# Substitutions in an antibody against a BON domain protein

The surface this antibody covers is a patch of beta strands, the loops around them, and a helical stretch near the target's N-terminus. The target is a BON domain-containing protein from Cyanobacteriota, and the binder is an antibody Fv.

Target sequence: MGWLQRLFGMEKPQNAEVNPTPQSIAQTPSTNAAPTATQSIPPERLGLSGEYDQSGLAKRVALAFDEDPQLDDVNTLWVAQTGSTVVLKGKVPSQEILNKMISVARSVNGTTDVDTNQATIG

Starting design: VH: QVQLQESGPGLVKPSETLSLTCTVSGSSIRYYFWHWVRQPPGKGLEGLGVINPSGDAEYNSALMSRVTISKDNSKSQVSLKMSSLTAADTAVYYCARESATLYLDVWGQGTTVTVSS VL: DIQMTQSPSSLSASLGDRVTISCSASQGISNFVNWYQQKPDGTVKLLIYYAKYLQSGVPSRFSGSGSGTDYTLTISSLQPEDIATYYCQQNYGPLVTFGGGTKLEIK

Predicted structure:
Amino acid sequence: MGWLQRLFGMEKPQNAEVNPTPQSIAQTPSTNAAPTATQSIPPERLGLSGEYDQSGLAKRVALAFDEDPQLDDVNTLWVAQTGSTVVLKGKVPSQEILNKMISVARSVNGTTDVDTNQATIG
Amino acid sequence: QVQLQESGPGLVKPSETLSLTCTVSGSSIRYYFWHWVRQPPGKGLEGLGVINPSGDAEYNSALMSRVTISKDNSKSQVSLKMSSLTAADTAVYYCARESATLYLDVWGQGTTVTVSS
Amino acid sequence: DIQMTQSPSSLSASLGDRVTISCSASQGISNFVNWYQQKPDGTVKLLIYYAKYLQSGVPSRFSGSGSGTDYTLTISSLQPEDIATYYCQQNYGPLVTFGGGTKLEIK
């Protein structure tokens, strides 16, 4: 069972991307989206298909873990987010794997920090 | 619509064990962190513990010798057991769900437990 | 466990007043703080998460701020429906803990 199914109970959407192009960035001056014509989707709220998603960063990090052969079978850890901070909670098999997860999470657009205070090796 | 309902005895005797059940409808319990929180009369909210999706729990350090949290995914139930009750354990007991955004987003109605001889 | 010290424990204010409630953690909690409103009937509602973000459906007169160990909830113009007890809550450690609460009354 992949990270998205385990953490969010969802099938991977068709065309899901770790760093998608925002769907609602109709930023031309002539559109009636003028009140939101600037950055209307914060990077941490960008969903798997470029839609607004309150948990978008956490889901995109989960997808990034699904796409990494070293991480796709880790099943004792959970990904959450608060603002643009990714939070890893639970147990990881080794420090090497934890370091890899931190690196992958930091590489996802919208991550400003990775917190591991609730993550343990075991 | 997600709903949480606590149930259990309203009156228990000192030294006995409290057993409460939180029944969850409208959501799977597999994917979330589940909390028990209590509130003594006229006092504030106190977290008792949390159970993660794998069934491992963390407990309030002052109570950890007396508290056990468990869950049954097939019954959509999260349970609290607390041993060696005293009058100080008289409170309203809530269960609550922790969302992926790290706050308690759905709360139960609460169930009143009175510890009295 | 991370202790949350909330002040004042009770507060009486007039309609339209600006109200500020403070919460201090026993260690840095990196903005992992939420604010809840408990109405007199016992129902609990999230107001602010991650120190400063307003929950959907919460009036804009509520705001949160702070960093490190010190956080505040502000009501910019007190309304009658704001009679309640307010709690800060940290989720930095594995166990959530709450401040002692602030009972808000309107005089």

None of these antibodies has been made or assayed, so every structure and outcome is computed. Residues are numbered sequentially along each chain, not by an antibody convention. Each mutant is built on and compared with the incumbent, the best design so far.

## Light-chain Tyr49→Lys

Q: Before I order light-chain Tyr49→Lys, is it predicted to hurt binding?

A: Yes, badly. This framework tyrosine hydrogen-bonds to the target's Arg45 and Gln54. The lysine mutant has no reliable modelled pose, so its contacts are unknown, but a positive charge beside Arg45 is plausibly unwelcome. Tyrosine stays.

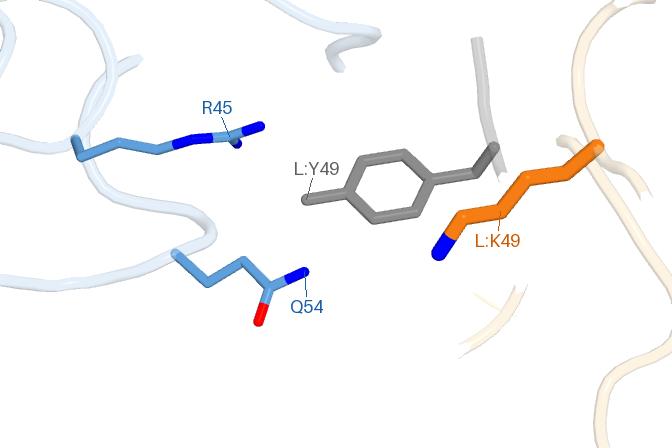
Light-chain Tyr49→Lys near target Arg45 and Gln54, with the old side chain gray, the new one orange and target residues blue. These views use one predicted model apiece and draw its polar contacts as dashes; the description keeps to bonds found in a majority of the models.

## Heavy-chain Thr101→Ser

Q: Is predicted binding better after heavy-chain Thr101→Ser, or not?

A: Better, yes. In CDR-H3, threonine only grazes the target's Gln54, Ser55, Gln81 and Thr82. Serine, a methyl group smaller, brushes just Gln81 and Thr82. The contacts don't explain the gain, but this mutant becomes the incumbent.

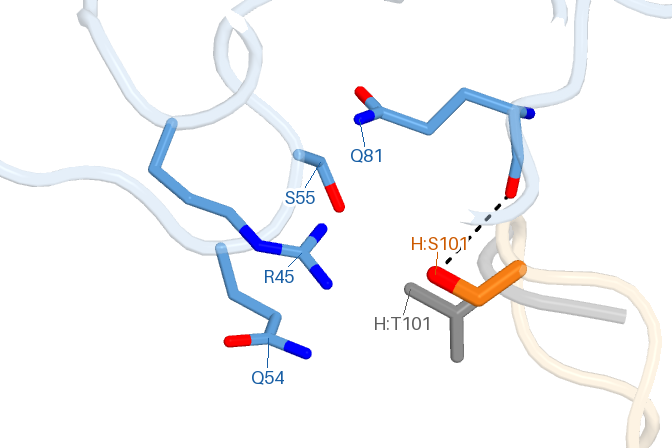
Heavy-chain Thr101→Ser with target Arg45, Gln54, Ser55 and Gln81.

## Heavy-chain Asp56→Glu

Q: Is heavy-chain Asp56→Glu predicted to be affinity-enhancing, affinity-reducing or neutral?

A: Roughly neutral. The CDR-H2 aspartate has no lasting contact with the target, while the longer glutamate forms a salt bridge with target Lys91. An exposed ion pair may barely repay the water it displaces. Aspartate stays.

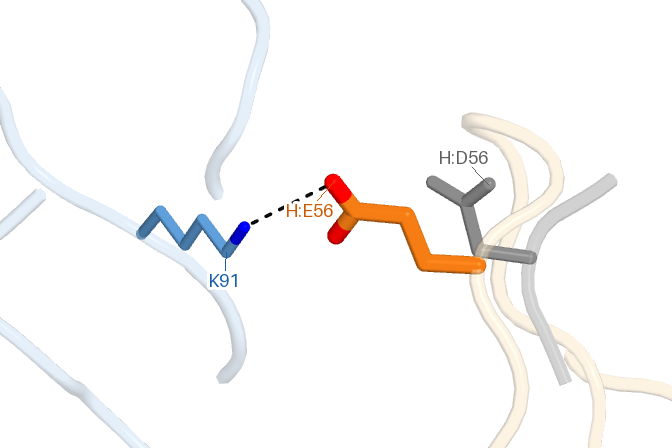
Heavy-chain Asp56→Glu with target Lys91.

## Heavy-chain Ala100→Pro and light-chain Gly93→Gln

Q: With heavy-chain Ala100→Pro and light-chain Gly93→Gln, is the mutant predicted to bind more tightly than the incumbent?

A: Yes, more tightly. Proline keeps alanine's backbone-to-backbone hydrogen bond with target Gln81. In CDR-L3, glutamine loses glycine's backbone hydrogen bond to target Gln118 and only skims Asn117 and Gln118, but neighboring light-chain Pro94 now packs against Gln118. Both substitutions restrict backbone freedom, which may steady the loops, though neither can be credited alone. Both carry forward.

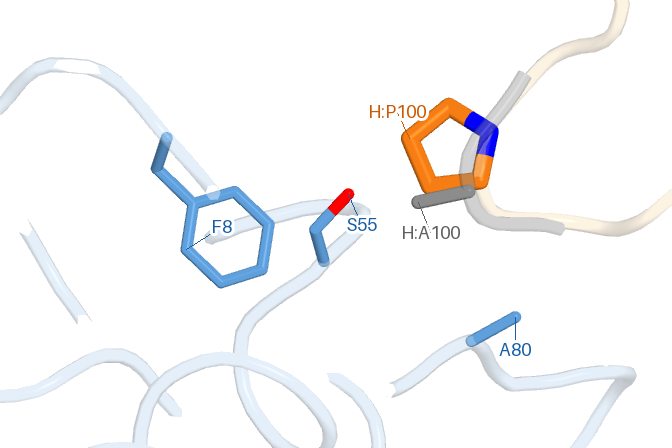
Heavy-chain Ala100→Pro with target Phe8, Ser55 and Ala80.

## Heavy-chain Tyr31→Leu and Asn52→Val

Q: True or false: heavy-chain Tyr31→Leu with Asn52→Val would boost predicted affinity.

A: False; it falls sharply. In the incumbent, Tyr31 of CDR-H1 lies against the target's Arg6, Leu7, Phe8 and Gly9, and Asn52 of CDR-H2 rests on target Trp78. The mutant yields no trustworthy pose. Leucine may be a poor stand-in for a broad ring, but the blame cannot be divided. Neither substitution is kept.

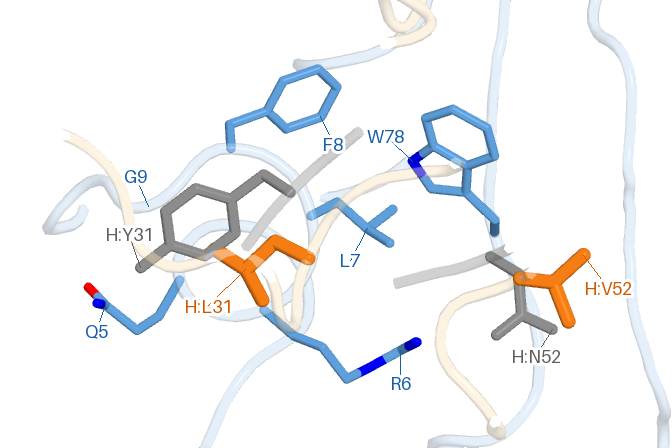
Heavy-chain Tyr31→Leu and Asn52→Val with target Gln5 through Gly9 and Trp78.

## Heavy-chain Ser101→Thr

Q: Before heavy-chain Ser101→Thr goes on the order sheet, should I expect it to hurt binding?

A: No, it is predicted to help a great deal. Serine only grazes the target's Arg45, Gln54, Gln81 and Thr82. Threonine now nestles against Gln54, Ser55 and Gln81, and heavy-chain Pro100 gains packing with target Ser55.

This reverses the earlier substitution, but in a binder that has since acquired heavy-chain Pro100 and light-chain Gln93. That setting may position the loop so threonine's methyl group becomes useful. This is the new incumbent.

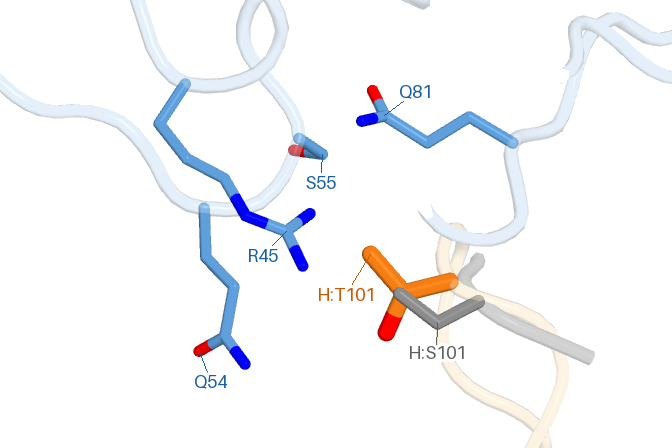
Heavy-chain Ser101→Thr with target Arg45, Gln54, Ser55 and Gln81.

## Heavy-chain Thr101→Leu and light-chain Phe32→Ile

Q: Is modelled binding better after heavy-chain Thr101→Leu with light-chain Phe32→Ile, or not?

A: No, it's far worse. Leucine covers the same target residues as threonine, and heavy-chain Leu102 gains target Lys89, but heavy-chain Pro100 loses Ser55. In CDR-L1, phenylalanine sits against the target's Thr82, Val87 and Asp115, which isoleucine hardly reaches. Losing that ring is a plausible cause, though it is not isolated here. The incumbent stands.

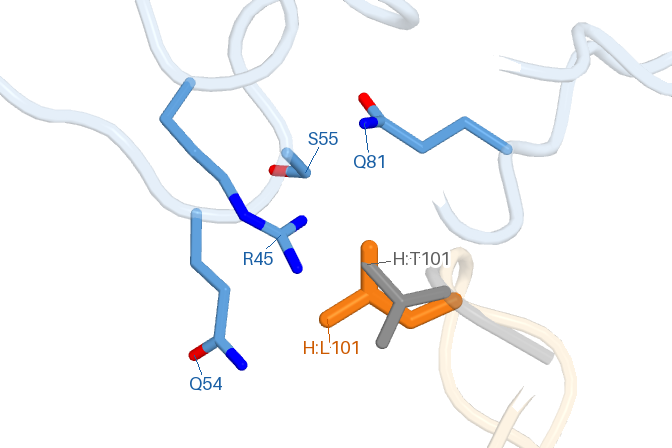
Heavy-chain Thr101→Leu with target Arg45, Gln54, Ser55 and Gln81.

## Heavy-chain Glu98→Asn

Q: Classify the predicted effect of heavy-chain Glu98→Asn: affinity-enhancing, affinity-reducing or neutral.

A: Strongly affinity-reducing. This CDR-H3 glutamate forms a salt bridge with target Lys89. Asparagine is shorter and uncharged, and the mutant cannot be placed on the target with confidence. Unlike the pairing with Lys91, this one appears to anchor the interface. Glutamate stays.

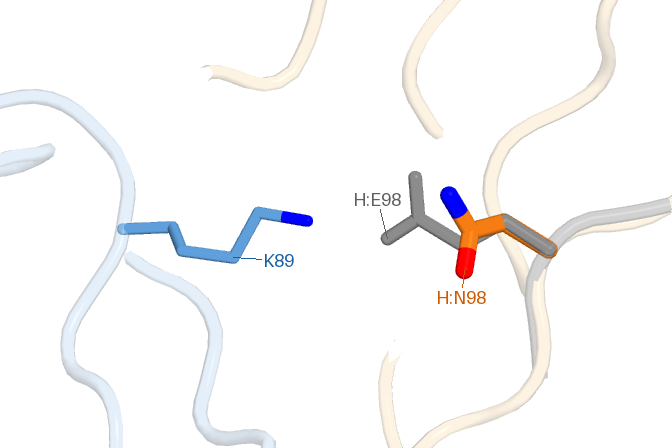
Heavy-chain Glu98→Asn with target Lys89.

## Heavy-chain Tyr31→Glu

Q: Is the heavy-chain Tyr31→Glu mutant predicted to bind more tightly than the incumbent?

A: No, much less tightly. Tyrosine hydrogen-bonds to target Gln5 and covers Arg6 through Gly9. Glutamate instead makes a backbone hydrogen bond to target Trp78, while heavy-chain Asn52, Pro53 and Ser54 all lose their packing on that tryptophan. The ring seems to support contacts beyond its own, and it is retained.

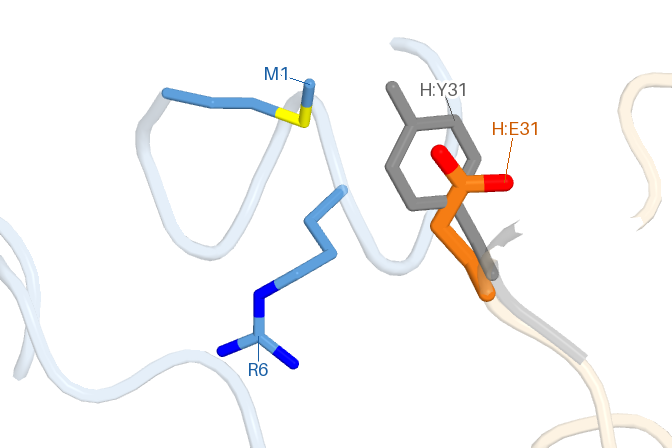
Heavy-chain Tyr31→Glu with target Met1 and Arg6, the old binder laid onto the new pose.

## Light-chain Tyr92→Asn

Q: True or false: light-chain Tyr92→Asn would raise the computed affinity.

A: False; it drops steeply. Asparagine preserves this CDR-L3 position's hydrogen bonds to the target's Asn117 and Gln118, but not tyrosine's packing against Asn117. The ring's surface therefore seems valuable even beside a polar partner. Tyrosine stays.

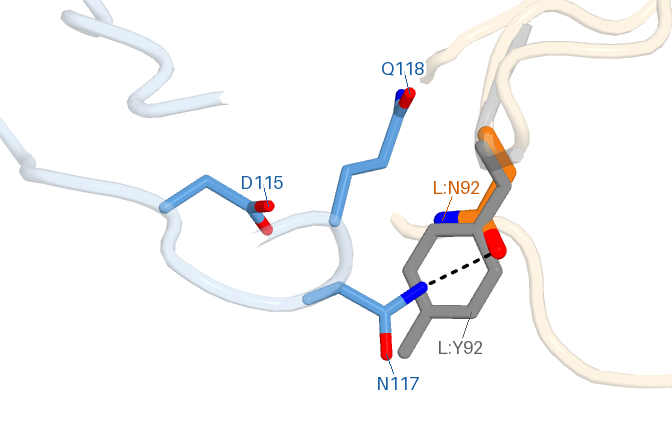
Light-chain Tyr92→Asn with target Asp115, Asn117 and Gln118.

## Heavy-chain Pro53→Ile

Q: Before I order heavy-chain Pro53→Ile, tell me: is binding predicted to suffer?

A: Yes, severely. Proline rests on target Trp78, whereas isoleucine spreads over Thr76, Leu77 and Trp78, and the binder shifts. Heavy-chain Ser54 and Asp56 pick up target Lys91. Heavy-chain Tyr31 gains a backbone hydrogen bond to Trp78 but leaves Leu7, Phe8 and Gly9. The new contacts apparently cannot make up for that loss, so proline stays.

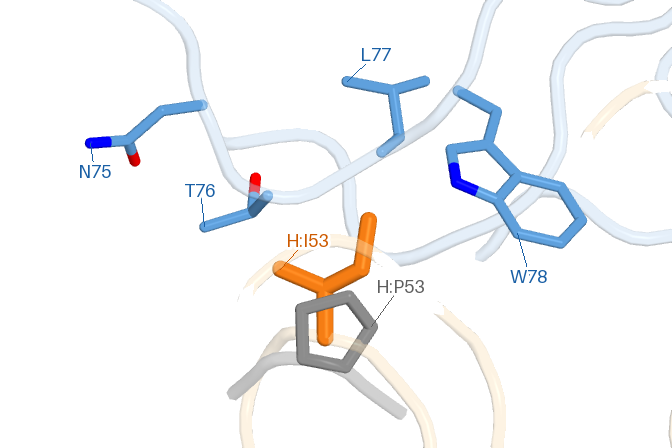
Heavy-chain Pro53→Ile with target Asn75 through Trp78, the old binder laid onto the new pose.

## Light-chain Gln55→Leu

Q: Is predicted binding better after light-chain Gln55→Leu, or not?

A: No, it's worse. Either side chain at this CDR-L2 position only brushes target Gln54. The differences appear in the heavy chain: Leu102 gains target Lys89, but Pro100 loses Ser55 and Thr101 loses Gln81. Glutamine may help seat CDR-H3 indirectly, and it remains.

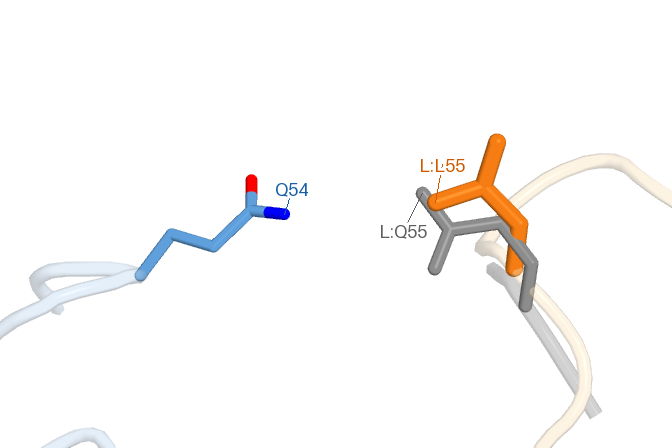
Light-chain Gln55→Leu with target Gln54.

## Heavy-chain Phe33→Tyr and light-chain Tyr50→Phe

Q: Together, are heavy-chain Phe33→Tyr and light-chain Tyr50→Phe expected to enhance affinity, reduce it or be neutral?

A: They are predicted to reduce it greatly. One ring gains a hydroxyl and the other loses one. Heavy-chain position 33 still lies against the target's Trp78 and Lys89. Light-chain position 50 keeps target Thr82 but gives up its hydrogen bond to Thr85.

Heavy-chain Tyr31 again leaves target Leu7, Phe8 and Gly9, picking up Met1 and Trp78, while heavy-chain Asp56 pairs with target Lys91. Either substitution could be responsible, and both are dropped.

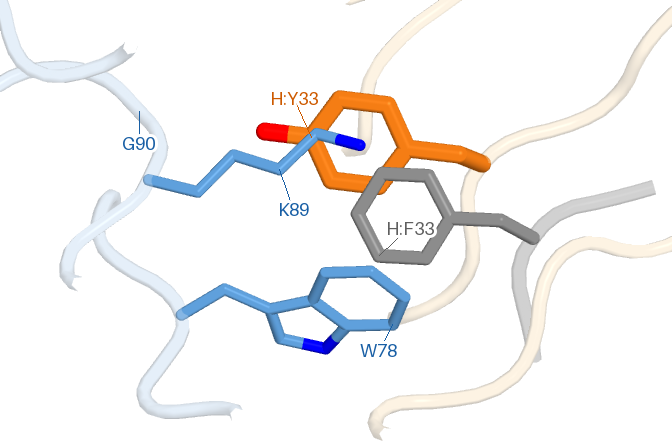
Heavy-chain Phe33→Tyr with target Trp78, Lys89 and Gly90.

## Heavy-chain Asn52→Phe and Thr101→Lys

Q: Does heavy-chain Asn52→Phe with Thr101→Lys give tighter modelled binding than the incumbent?

A: No, far weaker. Phenylalanine contacts the target's Gly90 and Lys91 in place of Trp78, and lysine trades threonine's close fit for a glancing touch on Ser55. The binder shifts: heavy-chain Tyr31 and Tyr32 engage target Trp78 and heavy-chain Ser54 reaches Lys91, but Tyr31 loses target Leu7, Phe8 and Gly9. Either larger side chain might cause the displacement. The incumbent stands.

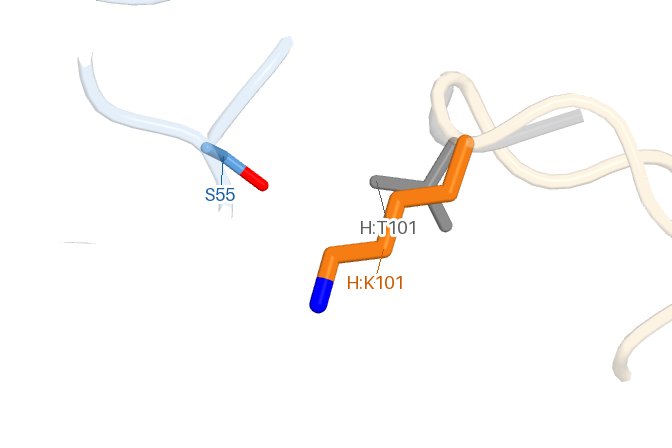
Heavy-chain Thr101→Lys with target Ser55, the old binder laid onto the new pose.

## Light-chain Pro94→Leu

Q: True or false: light-chain Pro94→Leu would boost predicted affinity.

A: False; it stays about level. Proline packs against target Gln118, while leucine only skims Lys89 and Gln118. Light-chain Tyr92 also loses its backbone hydrogen bond to Gln118. These contacts seem to contribute little, but with nothing gained, proline stays.

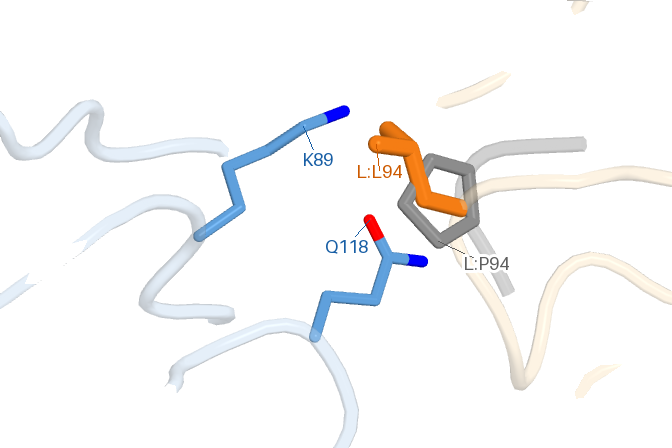
Light-chain Pro94→Leu with target Lys89 and Gln118.

## Light-chain Tyr50→Thr

Q: Before I put light-chain Tyr50→Thr on the order sheet, is it expected to hurt binding?

A: Yes, predicted binding suffers. This CDR-L2 tyrosine leans on target Thr82 and hydrogen-bonds to Thr85. Threonine still packs there and hydrogen-bonds to Thr82 and the Gly83 backbone, but misses Thr85. Heavy-chain Tyr103 and light-chain Gln55 also gain hydrogen bonds to target Gln54. These apparently do not replace tyrosine's ring and reach, so tyrosine stays.

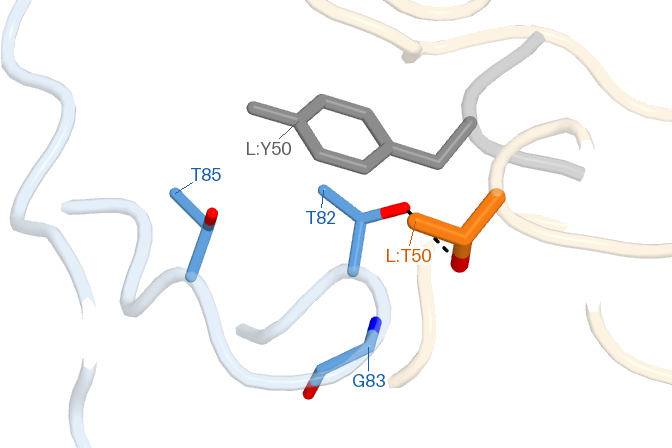
Light-chain Tyr50→Thr with target Thr82, Gly83 and Thr85.

## The final design

The best design is the mutant that restores heavy-chain Thr101. It differs from the start only by heavy-chain Ala100→Pro and light-chain Gly93→Gln, yet its predicted binding is far better, and its interface is modelled with confidence.

Final sequence: VH: QVQLQESGPGLVKPSETLSLTCTVSGSSIRYYFWHWVRQPPGKGLEGLGVINPSGDAEYNSALMSRVTISKDNSKSQVSLKMSSLTAADTAVYYCARESPTLYLDVWGQGTTVTVSS VL: DIQMTQSPSSLSASLGDRVTISCSASQGISNFVNWYQQKPDGTVKLLIYYAKYLQSGVPSRFSGSGSGTDYTLTISSLQPEDIATYYCQQNYQPLVTFGGGTKLEIK

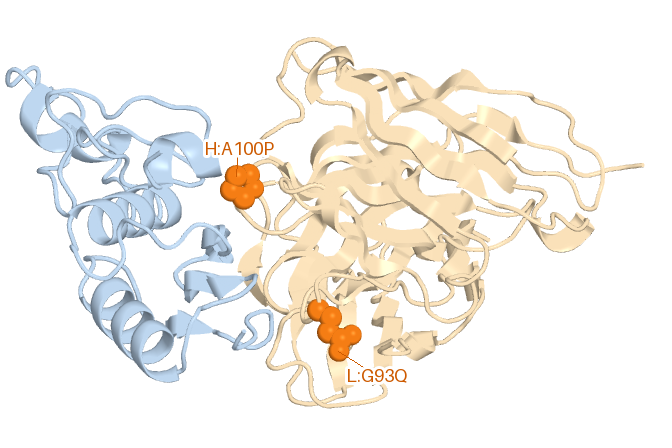
The final complex, with the target pale blue, the binder pale orange and the side chains that differ from the start as orange spheres.

## What this target wants

On the heavy chain, the predictions favor an aromatic Tyr31 against the target's N-terminal stretch, compact Pro53 against Trp78, and acidic Glu98 opposite Lys89. Asn52 and Phe33 also cover Trp78, though neither is changed alone. Small, branched Thr101 suits the target's Gln54, Ser55 and Gln81 once heavy-chain Pro100 and light-chain Gln93 are present.

On the light chain, they favor tyrosines: Tyr49 by target Arg45, Tyr50 reaching Thr85, and Tyr92 against Asn117. Polar Gln55 is preferred to leucine, and Phe32 probably benefits from its ring. Heavy-chain 56 and light-chain 94 tolerate the substitutions tried.

The predictions argue against exchanging interface rings for smaller polar or charged groups, removing the charge opposite Lys89, or adding bulk near Trp78 that draws heavy-chain Tyr31 off its site. Extra hydrogen bonds or salt bridges do not by themselves improve modelled binding here.